# Substitutions in an antibody Fv against a Corynebacterium HTH3-family regulator

The target was a putative HTH3-family transcriptional regulator from Corynebacterium, or possibly one domain of it: MTLTSPTTTDHNQDDNADSVIIPAPHPGEILKLGFLEPLAITQYRLAKDLGVSESQISRLVRGQIGLSASLAVRLAAYFGNSAEFWVGIQESHDLFHARQNTDISNIPS

The starting Fv, numbered sequentially along each chain, was: VH: EVTLKESGPALVKPTQTLTLTCTFSGFSLSSLAVNVGWIRQPPGKALEWLANIIAFDQKYYNPSLKNRLTISKDTSKNQVVLTMTNMDPVDTATYYCARRLPGAFKVWGQGTMVTVSS VL: DIQMTQSPSSLSASVGDRVTITCLASEDILGFLAWYQQKPGKAPKLLIYAADRLESGVPSRFSGSGSGTDYTLTISSLQPEDFATYYCQQLLSTPYTFGGGTKVEIK

Modelled complex:
């Protein structure tokens, strides 16, 4: 997994900015590829350990629902990182797609 | 299979700076799930958590050792480094590095004994 | 900082005894508690994580329980290899504090 930090602006430069081609990945993909697979944790075990439904975890991992702040807090305590890490991934994902899909051409600057 | 091994000096004089290295095998320190800590244990005494480092160079330190600890990782060498300044005889302990998995420090190095004396 | 008070500090027991060790946290740790076993000259070994989940390869005579601030490690029938020092640790928030340890000795 070769991604820039989800909490930093991935805007930069230039001809050196070829590092990450995957723009603003869904938090479910980060959870699966960055944590569950490398740590050999099943979605079933994660759901049990977090006290949430398997359906919620499955849909999150498949990108069918977003990551709530409540779940971000649970994931942070579980993995020993910060809720801001998880919320930041969701925020970056949402803003990337909003910028792609929102016409701002008529907004005064 | 993940293994960790501590290395560093066995003897340090008071006021000197201690540098300990933890070398990983079987896990990449560039992983998003990286979570490595240092724990020490004075002879015959309880375990004491010192520091953790996680992805994106985020670091956590025991406030009781404020300003004496620095943790870093070198992903190219698969190493985590702990530096502790102004060593004192009360800092004599076995120093462990350990990998945190959800809910616990599961994988521990064998530990390295550091004696601080003149 | 979350303080962990472990009791007793030591106990003497016989093979076959039921042994109970407690940890009290100074505030709710939401079940983010681990138990470790340590033998002389060895690194700690994980027994229980998330308060009540048995680590793979650990004998079923070990069990963990508790919630909130009160947590217990139980050894249902003490075996010769269980004479060791036991530590709890909270992992809810930094600093990830340990209890003071409980030395379990042969009677």
């Amino acid at each position: 997994m070769t991604l820039t930090s989800p909490t930093t602006t991935d805007h930069n430069q230039d001809d050196n900015a070829d590092s990450v081609i995957i723009p603003a990945p869904h938090p479910g993909e980060i959870l699966k590829l960055g944590f569950l697979e490398p740590l050999a944790i099943t979605q079933y075990r994660l759901a049990k350990d977090l006290g949430v439904s398997e359906s919620q975890i499955s849909r999150l991992v498949r990108g069918q629902i977003g990551l709530s702040a409540s779940l971000a807090v649970r994931l942070a305590a579980y993995f020993g990182n910060s809720a801001e890490f998880w919320v930041g991934i969701q925020e970056s994902h949402d803003l990337f797609h909003a910028r792609q899909n929102t016409d701002i051409s008529n907004i005064p600057s | 299979e993940v293994t960790l091994k501590e290395s560093g000096p066995a003897l340090v004089k008071p006021t000197q700076t201690l540098t300990l290295t933890c070398t990983f095998s079987g896990f990449s320190l560039s992983s998003l799930a990286v979570n490595v800590g240092w724990i020490r244990q004075p002879p015959g005494k309880a375990l004491e958590w010192l520091a953790n480092i996680i992805a994106f160079d985020q670091k956590y330190y025991n406030p009781s050792l404020k300003n004496r600890l620095t943790i870093s990782k070198d992903t190219s060498k698969n190493q985590v480094v702990l530096t502790m300044t102004n060593m004192d005889p009360v800092d004599t302990a076995t120093y462990y590095c350990a990998r945190r998995l959800p809910g616990a420090f599961k994988v521990w190095g064998q530990g390295t004994m550091v004696t601080v004396s003149s | 900082d979350i303080q962990m008070t472990q009791s007793p500090s030591s106990l003497s027991a016989s093979v076959g005894d039921r042994v109970t060790i407690t940890c009290l946290a100074s505030e709710d740790i939401l079940g983010f508690l681990a138990w470790y076993q340590q033998k002389p000259g060895k690194a700690p070994k994980l027994l229980i994580y998330a308060a009540d989940r048995l680590e793979s390869g650990v004998p079923s005579r070990f069990s963990g329980s508790g919630s909130g601030t009160d947590y217990t490690l139980t050894i249902s029938s003490l075996q010769p290899e269980d004479f060791a020092t036991y530590y709890c640790q909270q992992l809810l928030s930094t600093p990830y504090t340990f209890g003071g340890g409980t030395k379990v000795e042969i009677k």

All structures and binding effects described here were computed, and none was measured.

## The heavy-chain loops

The first mutant was heavy F56Y + P102F. In the starting design, the first parent, heavy F56 lay against target T4, S5 and F85, and heavy P102 sat among target L39, I41, Y78 and F79. Predicted affinity decreased sharply. Heavy Y56 exchanged target T4 for P6, while heavy F102 reached target R45 but left L39 and F79. A phenyl ring may fit this hydrophobic patch less well than compact proline, though either substitution could have been responsible.

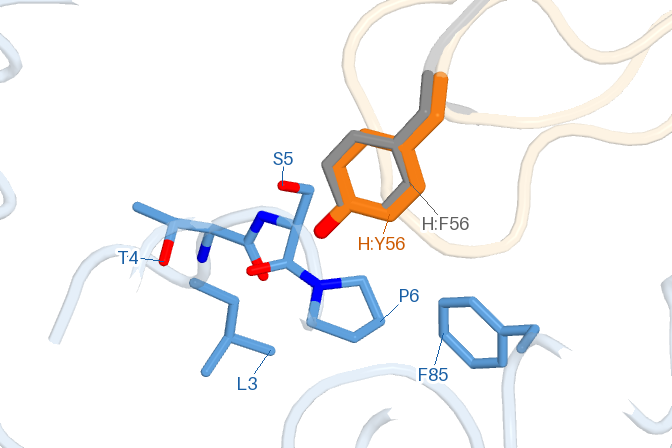
Heavy F56Y is shown near target T4, S5, P6 and F85, with the old side chain gray, the new one orange and target residues blue. Throughout, dashed lines are the polar contacts of just the one model drawn; some don't hold up in repeat predictions, and the text doesn't count them.

Heavy R100L + G103L altered CDR-H3, where R100 hydrogen-bonded to the backbone of target A77 and heavy G103 grazed target Y78. The pair was predicted to be severely damaging, and the Fv could not be placed reliably on the target. Leucine's side chain cannot donate a hydrogen bond, and replacing glycine may also have crowded the loop.

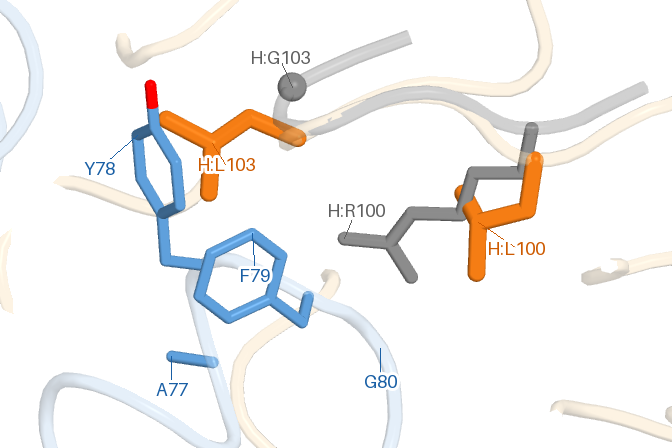
Heavy R100L + G103L is shown beside target A77, Y78, F79 and G80.

Heavy S31Y + P102F changed a CDR-H1 serine that brushed target G34, along with the proline on the hydrophobic patch. The modelled interface deteriorated. Heavy Y31 found no lasting partner, and heavy F102 again left target L39 and F79 for R45, although heavy L101 picked up target L39. The repeated shift suggested a poor fit for phenylalanine.

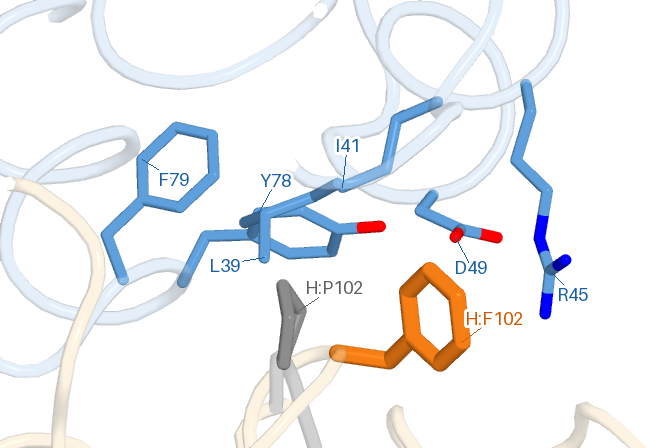
Heavy P102F is shown among target L39, I41, R45, Y78 and F79.

## CDR-H2 and CDR-L2

Next came heavy Q58E + light R53S. Heavy Q58 only skimmed target S82, while light R53 formed a salt bridge with target D49 but lay near the positive target K48. Predicted affinity increased, and this mutant became the parent. Heavy E58 remained marginal, and light S53 hydrogen-bonded to target R45. Relief of charge repulsion may have outweighed the lost salt bridge, though neither substitution was tried alone.

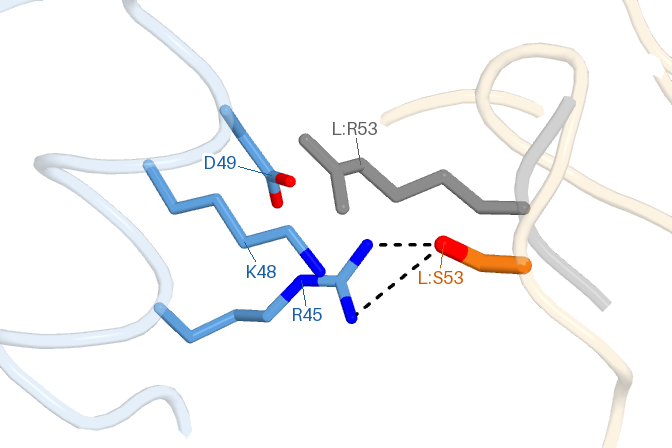
Light R53S is shown with target R45, K48 and D49.

## CDR-H1 and CDR-H2

Heavy L32H + Y60Q replaced a leucine resting on target G34 and F35 and a tyrosine at the fringe of target G80, N81 and S82. This was predicted to be damaging. Hydrogen bonds appeared from heavy Q60 to the target G80 backbone and from heavy E58 to target S82, but heavy H32 and A33 both lost target F35. Covering that ring may have mattered more than adding polar contacts, which must compete with water.

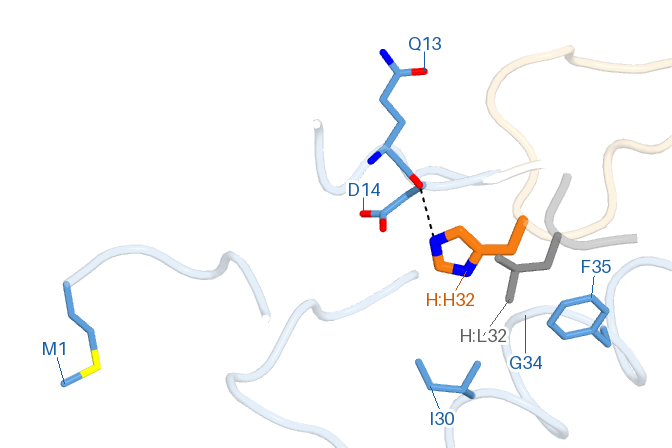
Heavy L32H is shown near target I30, G34 and F35.

In heavy A33L + F56L, the old alanine had contacted target F35 and L39, and the phenylalanine target F85. The modelled interface improved, and both substitutions were carried forward. Heavy L33 added target P38 to the alanine's contacts, and heavy L56 kept target F85. Elsewhere, heavy R100 and G103 gained hydrogen bonds to the target Y78 backbone, and the arginine settled against target G80. Fuller hydrophobic packing may have seated the loops better, but the credit belonged to the pair.

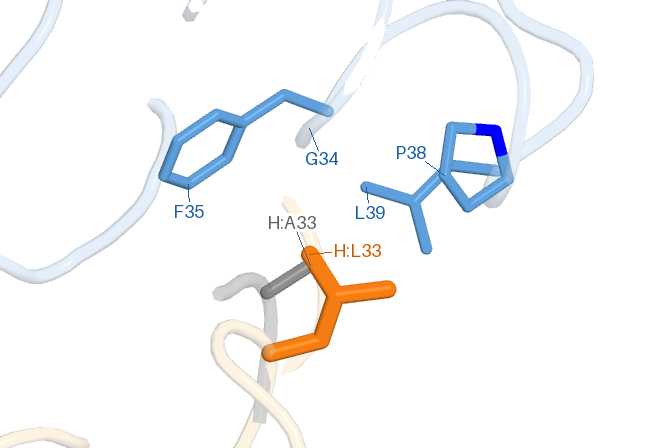
Heavy A33L is shown beside target G34, F35, P38 and L39.

Heavy L32W + A55G followed. In the new parent, heavy L32 leaned on target L3, and heavy A55 had no consistent contact. The pair was predicted to be tolerated, with no clear gain, so the parent stayed. Heavy W32 merely brushed target T4 and heavy G55 remained unengaged, so the larger ring apparently buried little additional surface.

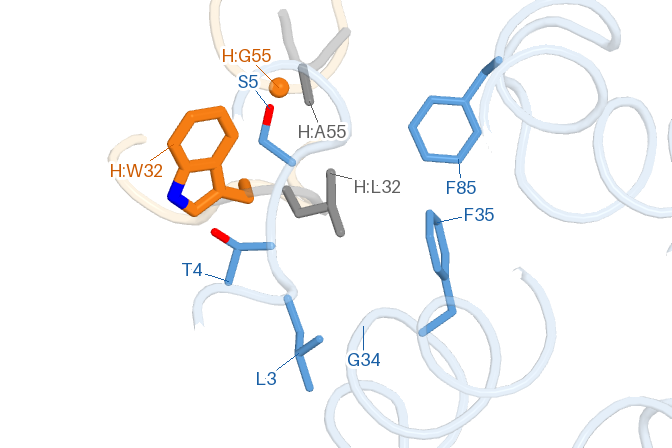
Heavy L32W + A55G is shown with target L3, T4, F35 and F85.

Heavy L32W + Y60F replaced the same leucine, together with a tyrosine lightly touching target N81 and S82. This combination was predicted to be advantageous and became the parent. Heavy W32 now lay against target F35 and F85, while heavy F60 grazed target G80 and N81. Aromatic packing was a plausible reason, but tryptophan had not found those rings in the previous mutant, so its contribution seemed to depend on the accompanying substitution.

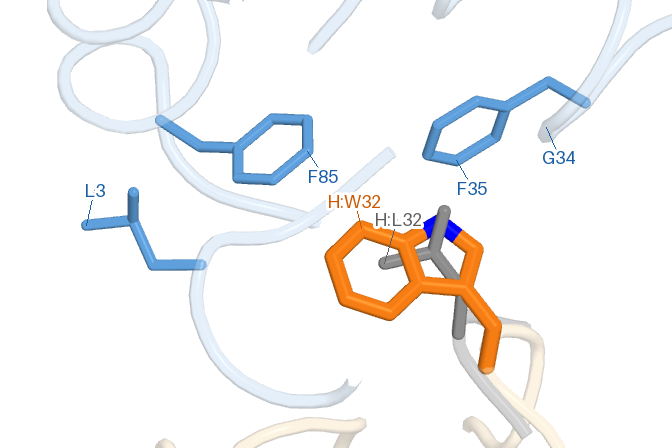
Heavy L32W is shown with target L3, G34, F35 and F85.

## The target backbone from A77 to G80

Heavy N35W + R100Q changed residues that hydrogen-bonded to the target backbone, the asparagine at F79 and G80 and the arginine at A77 and Y78. Predicted affinity decreased steeply, and no dependable arrangement of the complex emerged. Tryptophan was probably too bulky to stand in for asparagine, and glutamine may have lacked arginine's reach.

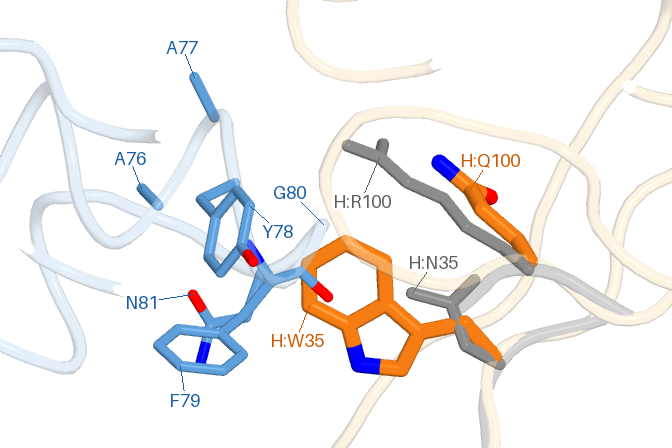
Heavy N35W + R100Q is overlaid on the parent's pose beside target A76 through N81.

Heavy R100K + G103V exchanged that arginine and the glycine whose backbone bonded to that of target Y78. The modelled interface deteriorated greatly. Heavy K100 only skimmed target Y78, F79 and G80, and heavy V103 rested on target Y78 without the hydrogen bond. Heavy P102 and light F32 also lost contacts. Positive charge may not substitute for arginine's flat, hydrogen-bonding guanidinium group, although valine could equally have displaced the loop.

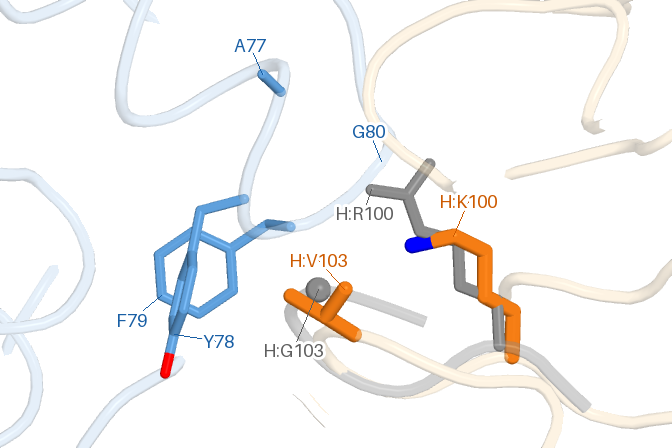
Heavy R100K + G103V is shown against target A77, Y78, F79 and G80.

## Around target F35 and F85

Heavy W32Y + light S53Y replaced the tryptophan on target F35 and F85 and a serine that by now hydrogen-bonded to target R45, K48 and D49. The pair was predicted to be highly damaging. Heavy Y32 kept both rings and added target I30. Light Y53 lay against target R45 without the serine's hydrogen bonds, and light D52 lost its salt bridge to target K48. This pointed toward the light-chain substitution without isolating it.

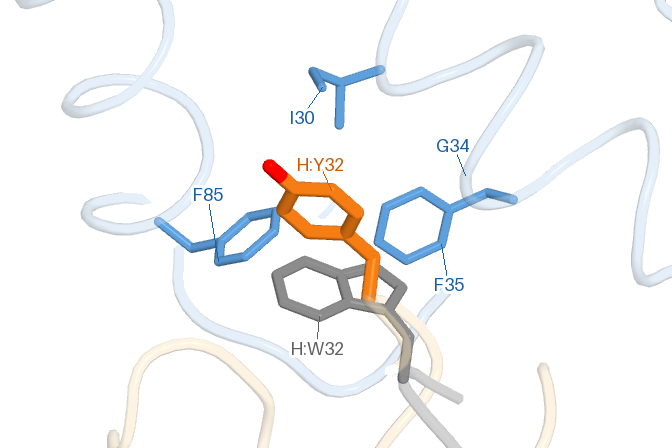
Heavy W32Y is shown among target I30, G34, F35 and F85.

Heavy W32L + light S53N revisited the same aromatic and polar contacts. A large decrease in predicted affinity followed. Heavy L32 made only glancing contact with target G34. Light N53 bonded to target K48 and D49, with light Y49 taking over target R45. Because the polar contacts largely survived, lost aromatic packing seemed the likelier cause.

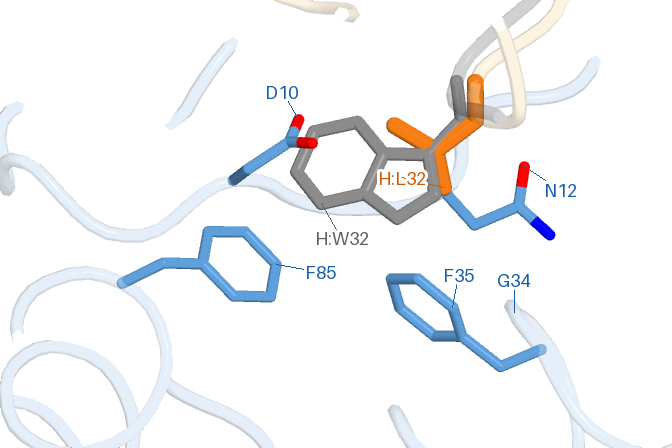
Heavy W32L is shown near target G34, F35 and F85.

Heavy W32E + R100M changed both the tryptophan on the target's phenylalanines and the arginine bonded to target A77 and Y78. It was predicted to be severely damaging, and the Fv's placement became uncertain. Burying glutamate against nonpolar rings would probably be costly, and methionine cannot reproduce arginine's hydrogen bonds.

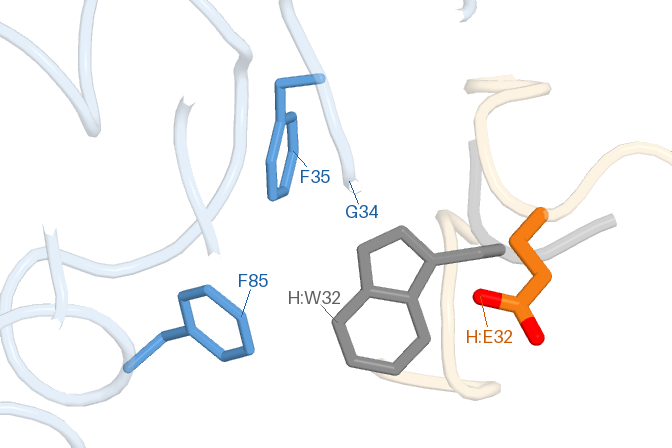
Heavy W32E is shown with target G34, F35 and F85.

## The light-chain loops and CDR-H3

Light F32Y + L92E altered a phenylalanine nestled among target L50, R74, A77 and Y78 and a leucine just reaching target V73 and A77. Predicted affinity decreased greatly. With no trustworthy model of the complex, contacts could not explain why, though both substitutions added polarity beside largely nonpolar surface.

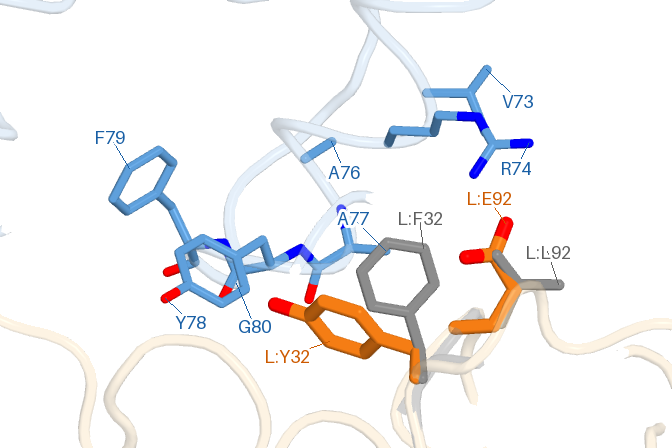
Light F32Y + L92E is shown beside target V73, R74, A77 and Y78.

Heavy P102L + light D52R replaced the proline on target L39, I41, Y78 and F79 and an aspartate salt-bridged to target K48, near target D49. The modelled interface deteriorated markedly. Heavy L102 gained a backbone hydrogen bond with target Y78 but lost target L39 and F79, as phenylalanine had, and heavy N35 lost its bond to target F79. Light R52 made no stable contact. Poorer packing and the charge reversal may both have contributed.

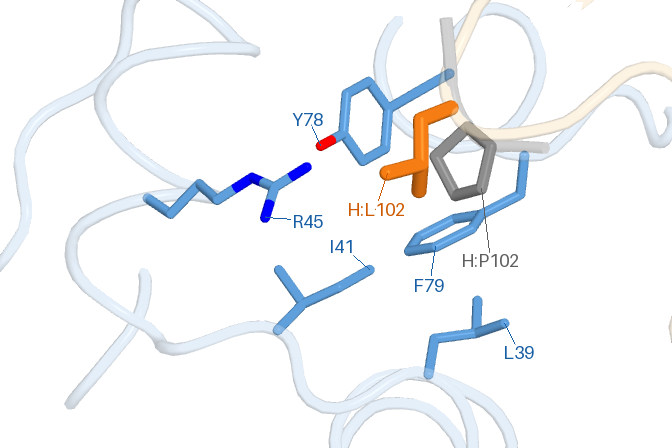
Heavy P102L is shown among target L39, I41, R45, Y78 and F79.

## The whole interface

The best design carried heavy L32W + A33L + F56L + Q58E + Y60F and light R53S. Its interface was modelled with confidence, and its predicted affinity was far higher than that of the starting Fv.

Its sequence was: VH: EVTLKESGPALVKPTQTLTLTCTFSGFSLSSWLVNVGWIRQPPGKALEWLANIIALDEKFYNPSLKNRLTISKDTSKNQVVLTMTNMDPVDTATYYCARRLPGAFKVWGQGTMVTVSS VL: DIQMTQSPSSLSASVGDRVTITCLASEDILGFLAWYQQKPGKAPKLLIYAADSLESGVPSRFSGSGSGTDYTLTISSLQPEDFATYYCQQLLSTPYTFGGGTKVEIK

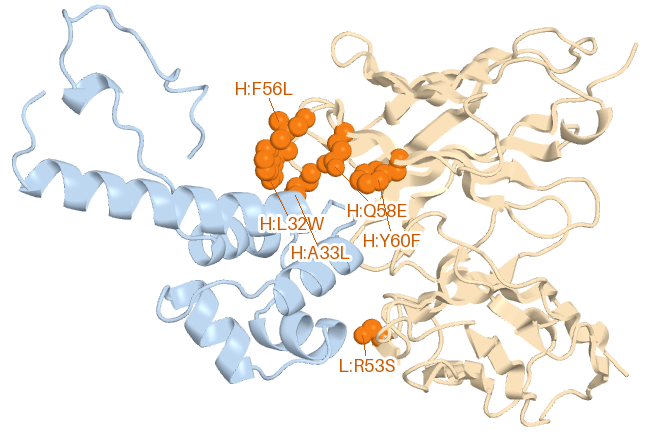
The final complex is shown with the target pale blue, the binder pale orange and side chains that differ from the start as orange spheres.

The predictions favored a binder that hydrogen-bonded to the target backbone from A77 to G80, using asparagine at heavy 35, arginine at heavy 100 and glycine at heavy 103. Around these they favored nonpolar side chains of particular shapes: tryptophan at heavy 32 against target F35 and F85, leucine at heavy 33 over target F35, P38 and L39, proline at heavy 102 among target L39, I41, Y78 and F79, and phenylalanine at light 32 beside target L50, R74, A77 and Y78. At the charged patch of target R45, K48 and D49, they preferred aspartate at light 52 and a small, neutral serine at light 53.

Since substitutions came in pairs, each preference remained an inference. With that caution, the predictions argued against replacing the backbone-binding residues, enlarging heavy 102 or 103, adding polarity to the aromatic contacts, and placing bulky or positive side chains beside target K48.